# Editing a nanobody against adenosylmethionine decarboxylase

The target, adenosylmethionine decarboxylase: MDTFGPHLTLDLNDCNPEKLSDFDLVFEVLDQLPDMIGMTKITQPYVFKYSGLVPEDKGITGFVVIAESHISIHTFQEKNYVFIDLFSCKHFDYEFAQQYLIDVFESKKPTVNVLMRGLDFPREVAEEATKNGKLVMPALAAE

The starting nanobody, numbered sequentially rather than by an antibody scheme: EVQLVESGGGVVQPGGSLRLSCVASRIISSKSFYAWYRQTPGNQRDWLATILSSGKQFYADSVKGRFTVSRDNAKNTVYLQMNSLRPEDTALYYCRDVGNNYWGQGTLVTVSS

Folding the sequences together gives this model.
């Protein structure tokens, strides 16, 4: 029984604040990354400036919807921090994706997690999968 | 308002090399991403390579180790150096300004004996 798909989360600390305040950069990342990992956008990116109740919480929030999932980015430019979510039901190279995102925002202290979602997601299984929710992708640890 | 013009395509034998150029009609922003794609008839465009504003490079598995993307901001030009070419590399090659979603007209590469 296969999982539904991987959810990559990045909490990127100590980023370049010029990158985190760059509206066009956030748009470019949301527009390009789906192509780079073999995903199909079903919307264009939506990107917004956000001003919180306190000035140090201002930043840029954006997302793009891909076929069965999404990518989201939330920057905190006064704190040199960005939160990124990349969820997909389709296999993708999350090591590649994480390195791309780290390099884009120039984080010196990244925290990265991959969670396999939908361990019990009902689907028609064409091939056997393990009962441990183990990925069946042939290059799980590969580049 | 950005126009991209690719050049350097042509006919080459297997194992050969070509260097594609992509010239932008205005100064390439130091903050912009550029990418190369290719397309065969009846198929979607395939991503090949991206170069970030920092100069960091990313490649599709199908071309890693054979192709190199680079940029020369002083010349408003992005390059794709293609080595060890194979018949399956035959395609129309496109340069893309990712942030503005502009595409060039394409330059044809044919790899045949």
């Amino acid at each position: 029984m296969d999982t539904f798909g991987p959810h990559l989360t990045l909490d990127l600390n100590d980023c370049n604040p010029e990158k985190l305040s760059d509206f066009d950069l956030v748009f470019e990342v949301l527009d390009q990354l789906p192509d780079m990992i073999g995903m199909t956008k079903i919307t264009q990116p939506y990107v917004f400036k956000y001003s919180g109740l306190v000035p140090e919480d201002k930043g840029i929030t954006g997302f793009v919807v891909i076929a069965e999932s999404h990518i989201s980015i939330h920057t905190f430019q006064e704190k040199n921090y960005v939160f990124i979510d990349l969820f997909s039901c389709k296999h993708f190279d999350y090591e590649f994706a994480q390195q791309y995102l780290i390099d884009v925002f120039e984080s010196k202290k990244p925290t990265v997690n991959v969670l396999m979602r939908g361990l019990d997601f009902p689907r028609e299984v064409a091939e056997e999968a393990t009962k441990n929710g183990k990925l069946v992708m042939p290059a799980l640890a590969a580049e | 308002e950005v126009q991209l013009v690719e050049s350097g395509g042509g006919v080459v034998q297997p194992g050969g090399s070509l260097r594609l150029s992509c010239v932008a009609s205005r100064i390439i922003s130091s903050k912009s991403f550029y990418a190369w794609y290719r397309q065969t008839p009846g198929n979607q465009r395939d991503w090949l390579a991206t170069i970030l504003s920092s100069g960091k490079q990313f490649y599709a598995d199908s071309v890693k180790g054979r192709f190199t993307v680079s940029r020369d901001n002083a010349k408003n030009t992005v390059y794709l150096q293609m080595n060890s070419l194979r018949p399956e590399d035959t395609a129309l090659y496109y340069c893309r300004d990712v942030g503005n979603n502009y595409w060039g007209q394409g330059t044809l590469v044919t790899v045949s004996s």

All structures and binding effects described here were predicted by computation, and none was measured.

## Design 1: K31R, S54G and V98L

V98L enlarged a CDR3 valine that rested against target E28 and Q32. K31R replaced a CDR1 lysine that grazed target D22 and E28, and S54G removed a CDR2 side chain with no stable contact.

The result was a large predicted loss, so the starting nanobody remained the incumbent. The model could not place the variant reliably, which left no contacts to explain the loss.

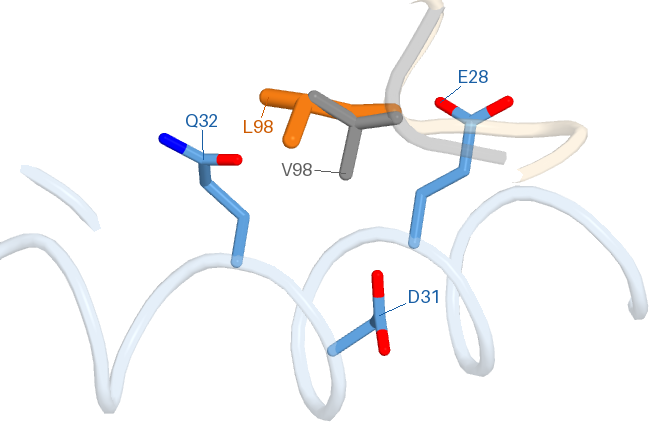
V98L laid onto the earlier pose near target E28, D31 and Q32, with the old side chain gray, the new one orange and target residues blue. In every panel, a dashed line is a polar contact in that particular model; some don't hold up in repeat predictions, and the text doesn't count them.

## Design 2: F58L and G99A

Binder F58, in CDR2, lay against target M36, F96, Q99, Y100 and D103, while binder G99, in CDR3, brushed target E28. They became leucine and alanine.

By the model, this design was far less likely to bind, and it was dropped. No dependable pose emerged. Leucine may have covered the largely hydrophobic patch less well than a ring, although the alanine could also have contributed.

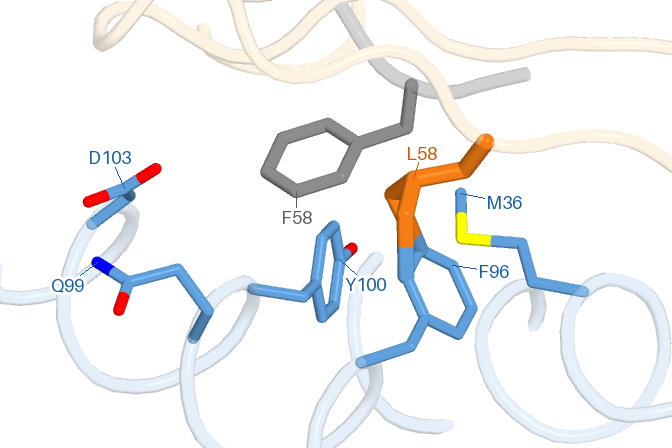
F58L with target M36, F96, Q99, Y100 and D103.

## Design 3: V98L and G99R

Both edits enlarged CDR3 residues: V98, which touched target E28 and Q32, and G99, which only just reached target E28.

A large predicted gain made this design the incumbent. Binder L98 kept the valine's partners. Binder R99 formed salt bridges with target D22, D24 and E28, plus a backbone hydrogen bond to E28, while binder K56 stopped packing against target D103. Bringing a positive charge to this acidic cluster probably helped, though the two edits were not separated.

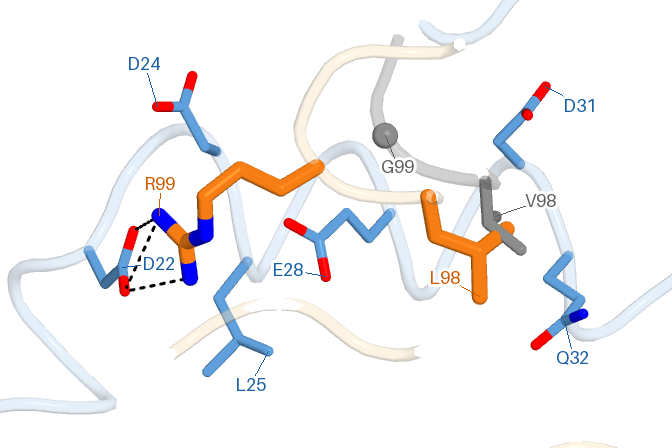
G99R and V98L with target D22, D24, L25, E28, D31 and Q32.

## Design 4: R96W and L98V

R96W replaced a CDR3 arginine that formed a salt bridge with target D31. L98V restored the shorter side chain where leucine met target E28 and Q32.

The pair brought a large predicted loss, and the incumbent stayed. Binder W96 leaned on target Q32, binder V98 made no lasting contact, and binder K56 lost its salt bridge to target D103. Lost charge pairing and reduced packing were both plausible causes.

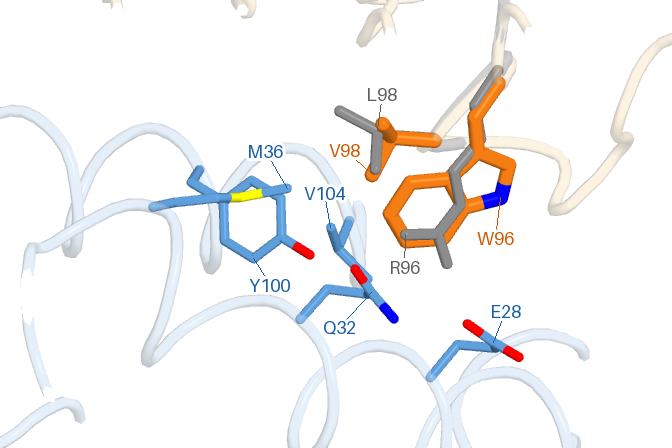
R96W and L98V, with the old binder laid onto the new pose, near target E28, Q32, M36, Y100 and V104.

## Design 5: S53D and K56S

In CDR2, S53 had a hydrogen bond to target K19, and K56 a salt bridge to target D103. They became aspartate and serine.

The model rated this design more likely to bind, and it became the incumbent. Binder D53 formed a salt bridge with target K19, despite lying near the like-charged target E106. Binder S56 sat against target D103, and framework Y37 gained a hydrogen bond to target Q32. The new interactions may have outweighed both the repulsion and the surrendered salt bridge.

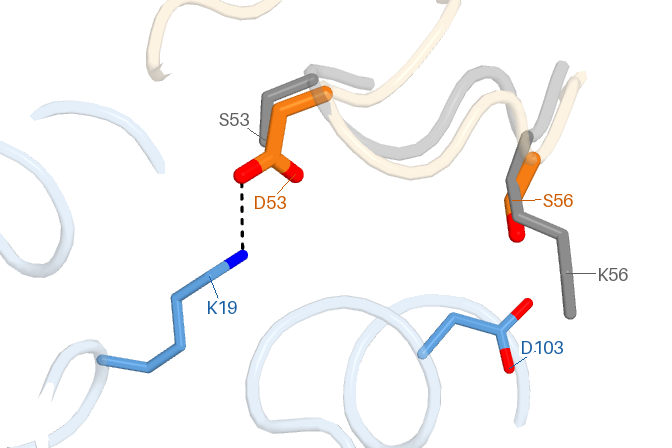
S53D and K56S with target K19 and D103.

## Design 6: F58K, Y59L and R96Y

F58K put a charge in place of the ring lying on target M36, F96, Q99, Y100 and D103. Y59L changed a residue that skimmed target F96, and R96Y removed the partner of target D31.

The predicted loss was large, and none of the edits was kept. With no trustworthy pose, the cause could only be inferred: the design gave up a hydrophobic contact and a salt bridge at once.

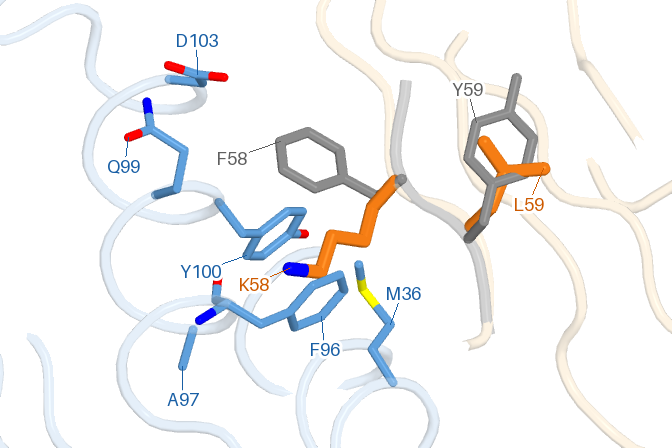
F58K and Y59L laid onto the earlier pose, with target M36, F96, A97, Q99, Y100 and D103.

## Design 7: T50I, S56N and F58W

These edits all fell in CDR2. Binder T50 touched and hydrogen-bonded to target Q32, binder S56 touched target D103, and binder F58 covered the patch around target F96 and Y100.

Predicted binding was essentially unchanged, so the incumbent stayed. Binder I50 kept the packing without the hydrogen bond. Binder N56 and W58 both hydrogen-bonded to target D103, and the tryptophan covered the old patch except target M36. Binder R96 gained a hydrogen bond to target Q32, while binder R99 lost its backbone bond to target E28. Gains and losses may have cancelled, and a larger ring seemed tolerable in this combination.

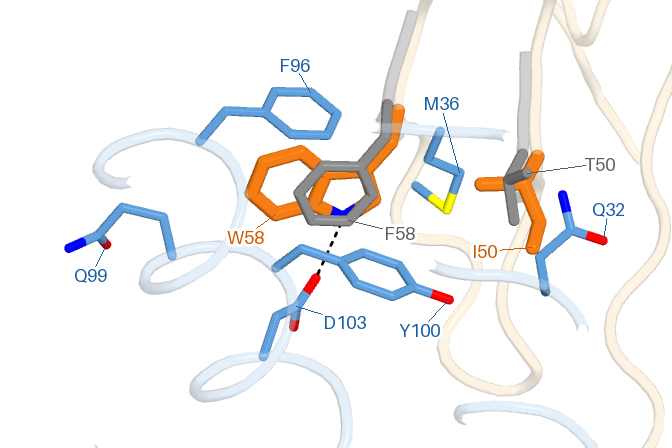
F58W and T50I with target Q32, M36, F96, Q99, Y100 and D103.

## Design 8: L52E and F58I

L52E placed an acid where a CDR2 leucine met target Y100, D103 and V104. F58I swapped the ring on the adjoining patch for a branched side chain.

This design was much less likely to bind, by the model, and was set aside. Its position on the target was uncertain. Glutamate probably suited neither the hydrophobic surface nor the charge of target D103, and losing the ring may have added to the cost.

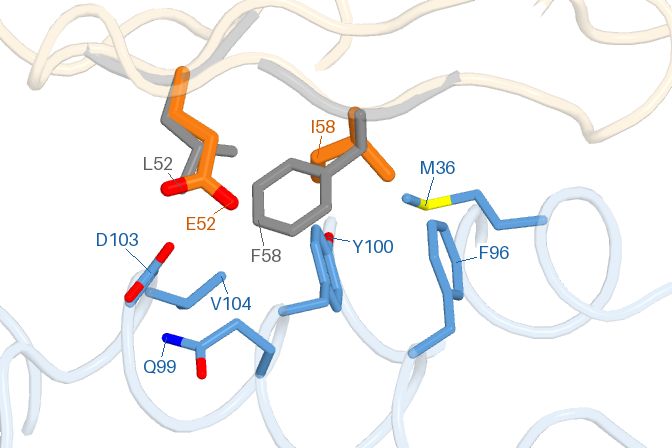
F58I and L52E laid onto the earlier pose, with target M36, F96, Q99, Y100, D103 and V104.

## Design 9: S56T and R99Y

S56T added a methyl group to the serine touching target D103. R99Y replaced the arginine that, in the incumbent, paired with target D22 and E28 and made a backbone hydrogen bond to E28.

A large predicted loss left the incumbent in place. Binder T56 only grazed target D103, and binder Y99 simply rested on target D22. A neutral ring cannot form salt bridges, which probably mattered on this acidic surface, though the threonine may have shared the blame.

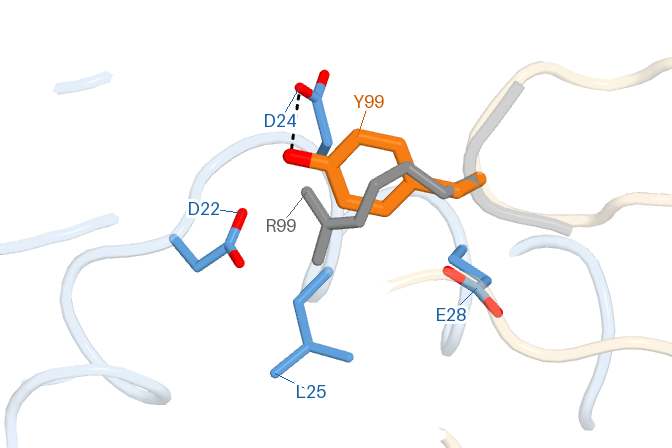
R99Y with target D22, D24, L25 and E28.

## Design 10: F33K, L52F and L98V

F33K replaced a CDR1 ring lying against target L25 and V104. L52F enlarged the leucine on target Y100, D103 and V104, and L98V shortened the one on target E28 and Q32.

Together they gave a large predicted loss and were discarded. Binder K33 formed a salt bridge with target E28, and binder F52 and V98 kept their predecessors' partners. Binder Y37 lost its hydrogen bond to target Q32, and binder S56 its packing on target D103. The new salt bridge apparently could not offset the other changes, but the contacts did not single out a cause.

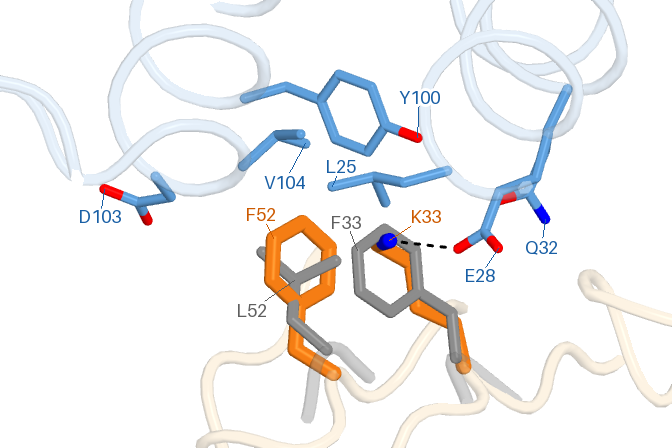
F33K and L52F with target L25, E28, Q32, Y100, D103 and V104.

## Design 11: F33L and F58S

Two binder rings were removed. F33, on target L25 and V104, became leucine, and F58, on the patch around target F96 and Y100, became serine.

The model judged binding far less likely, and the incumbent held. The pose shifted: binder L33 met target Y100 and D103, while binder S58 touched target F96 and hydrogen-bonded to the backbone of target M36. Binder T50 and L52 moved onto target F96 as framework W47 left it, and hydrogen bonds to target Q32 and D35 were lost. The rings may have helped to hold the nanobody's orientation.

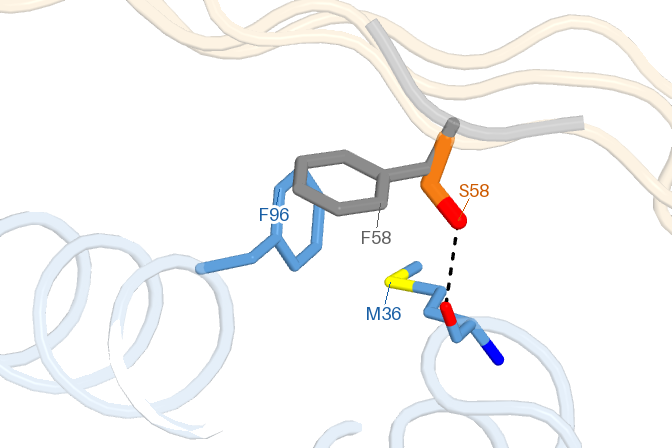
F58S, with the old binder laid onto the new pose, beside target M36 and F96.

## Design 12: F33L, L52T and R99V

F33L and L52T shrank side chains that between them covered target L25, Y100, D103 and V104. R99V removed the charge paired with target D22 and E28.

The outcome was a large predicted loss, and nothing was carried forward. The model found no convincing placement, perhaps because hydrophobic coverage and charge pairing were reduced together.

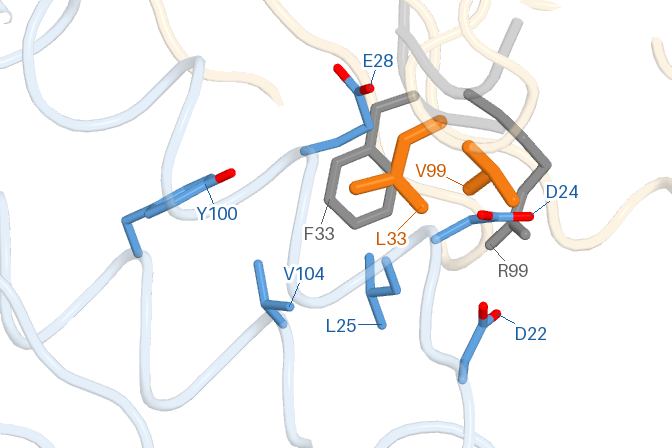
R99V and F33L with target D22, D24, L25, E28, Y100 and V104.

## Design 13: F33K and L52R

Lysine replaced binder F33, which touched target L25 and V104, and arginine replaced binder L52, which touched target Y100, D103 and V104.

Binding became much less likely, by the model, so the incumbent was retained. No reliable pose was available to inspect. Although target acids lay nearby, burying two long, charged side chains around target V104 may have cost more than any salt bridge could repay.

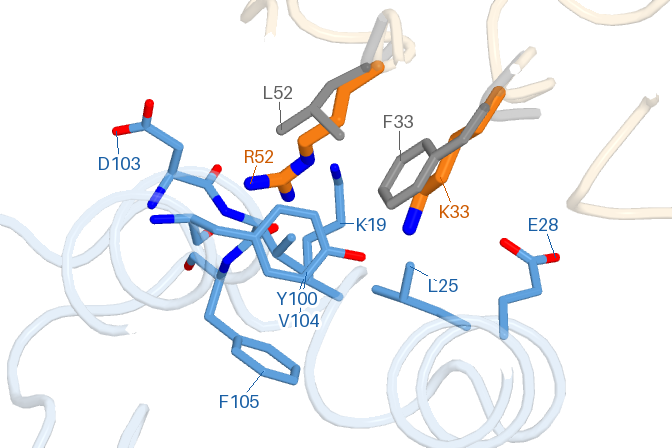
L52R and F33K laid onto the earlier pose, with target K19, L25, E28, Y100, D103, V104 and F105.

## Design 14: F33N, Y34F and S54G

F33N put a small amide in place of the ring on target L25 and V104. Y34F and S54G altered binder residues that had no consistent contact with the target.

This design produced a predicted gain and became the incumbent. Binder N33 touched and hydrogen-bonded to target E28. Meanwhile, binder R99 lost its salt bridge and backbone bond to that glutamate, and binder L52 left target Y100.

The contacts alone did not explain the gain. Asparagine may have suited target E28, or the other edits may have changed how the binder's loops sat. A ring at binder position 33 was evidently dispensable in this combination.

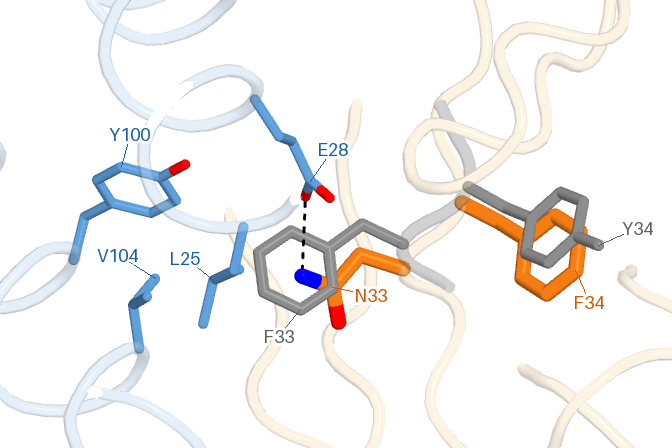
F33N and Y34F with target L25, E28, Y100 and V104.

## Design 15: L52F, F58P and L98M

L52F changed the leucine on target D103 and V104, and L98M the one on target E28 and Q32. F58P replaced the ring spanning target M36, F96, Q99, Y100 and D103.

The edits were rejected after a large predicted loss. Binder P58 reached only target M36 and F96, binder F52 met target Y100 and V104, and binder M98 kept the same partners. Binder R99 regained its bonds to target E28. Proline's smaller footprint and constrained backbone offered a likely, though unisolated, explanation.

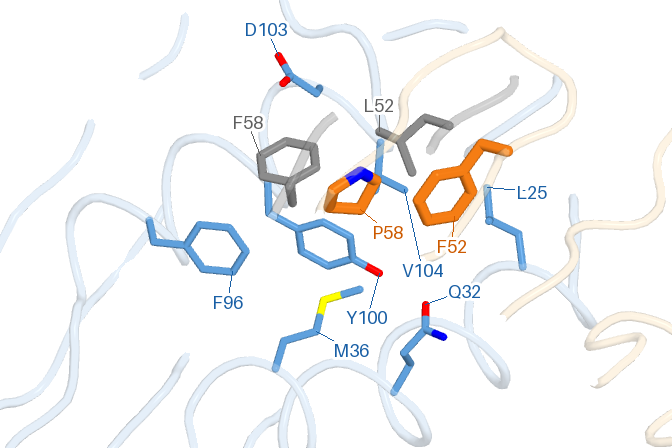
F58P and L52F with target L25, Q32, M36, F96, Y100, D103 and V104.

## Design 16: T50I and S56Y

Binder T50, now in only faint contact with target M36, became isoleucine. Binder S56, which touched and hydrogen-bonded to target D103, became tyrosine.

By the model, the variant was far less likely to bind than the incumbent, which stayed. It had no well-defined pose. Because T50I had been tolerated in design 7, the bulky tyrosine was the stronger suspect, although the surrounding sequence differed.

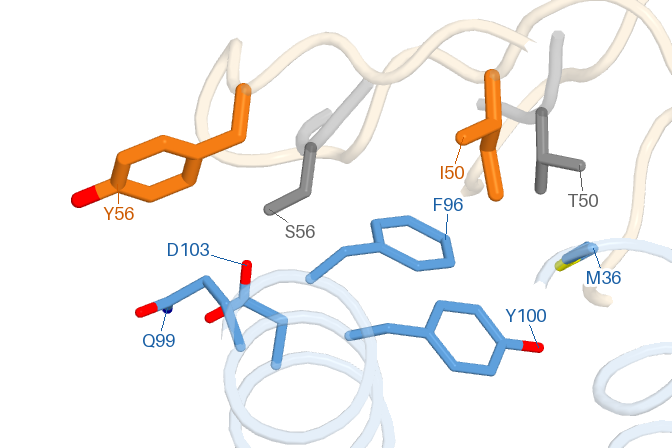
T50I and S56Y with target M36, F96, Q99, Y100 and D103.

## Design 17: F58Y, L98A and N101D

F58Y added a hydroxyl to the ring on the patch around target F96 and Y100. L98A trimmed the leucine on target E28 and Q32, and N101D charged a CDR3 residue that had no regular contact.

A large predicted loss followed, and the incumbent was unchanged. Binder Y58 hydrogen-bonded to target D103 but left target Q99, and binder S56 no longer packed against target D103. Binder A98 lost target Q32, while binder D101 sat near target D31. Thinner packing and repulsion between those two acids could explain the result, so the tyrosine was not necessarily at fault.

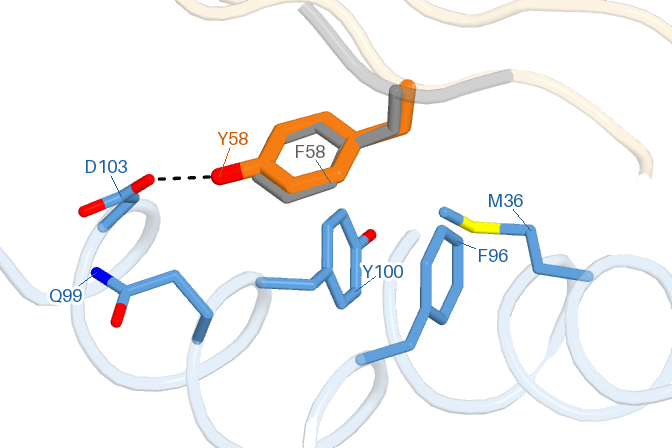
F58Y with target M36, F96, Q99, Y100 and D103.

## Design 18: S56R and Y59D

S56R replaced the serine that packed against and hydrogen-bonded to target D103. Y59D put an acid where tyrosine lightly touched target F96.

The design was less likely to bind, by the model, and was not adopted. Binder R56 formed a salt bridge with target D103, and binder D59 remained at the edge of target F96. The exposed salt bridge may have been worth less than the serine's close fit, or aspartate may have been a poor neighbor for an aromatic ring.

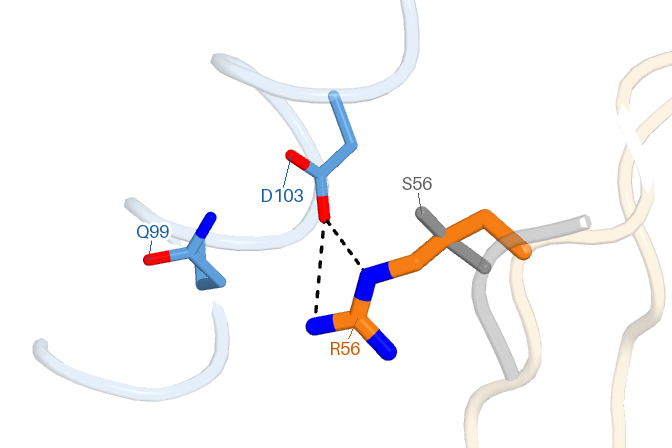
S56R with target Q99 and D103.

## The accumulated edits: F33N, Y34F, S53D, S54G, K56S, V98L and G99R

Design 14, which also carried the edits of designs 3 and 5, was the best overall. It showed a large predicted gain over the starting nanobody, and its interface was modelled with confidence.

Its sequence: EVQLVESGGGVVQPGGSLRLSCVASRIISSKSNFAWYRQTPGNQRDWLATILDGGSQFYADSVKGRFTVSRDNAKNTVYLQMNSLRPEDTALYYCRDLRNNYWGQGTLVTVSS

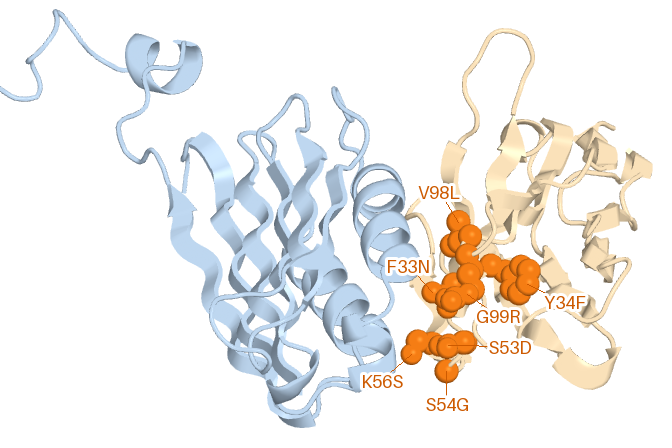
The whole final complex, with the target pale blue, the binder pale orange and side chains that differ from the start as orange spheres.

## What this target wants from a binder

The predictions favored hydrophobic cover for the helical surface around target M36, F96, Y100 and V104, supplied by binder W47, L52 and F58. At binder position 58, phenylalanine was retained and tryptophan tolerated, while every design with a nonaromatic residue suffered a large predicted loss. So did every design that replaced binder L52.

Along the target's acidic stretch, the predictions favored arginines at binder positions 96 and 99, paired with target D31 and D22, and leucine at binder position 98 against target E28 and Q32. Small polar side chains suited three other sites: binder N33 at target E28, binder D53 at target K19 and binder S56 at target D103. Framework Y37 added hydrogen bonds to target Q32 and D35.

The predictions argued against removing either CDR3 arginine, charging binder positions 52 or 58, placing lysine at 33, shortening 98, putting a bulky residue at 56, or adding an acid near target D31. Because every design combined edits, these preferences were inferred from groups of changes, and none was established for a single residue alone.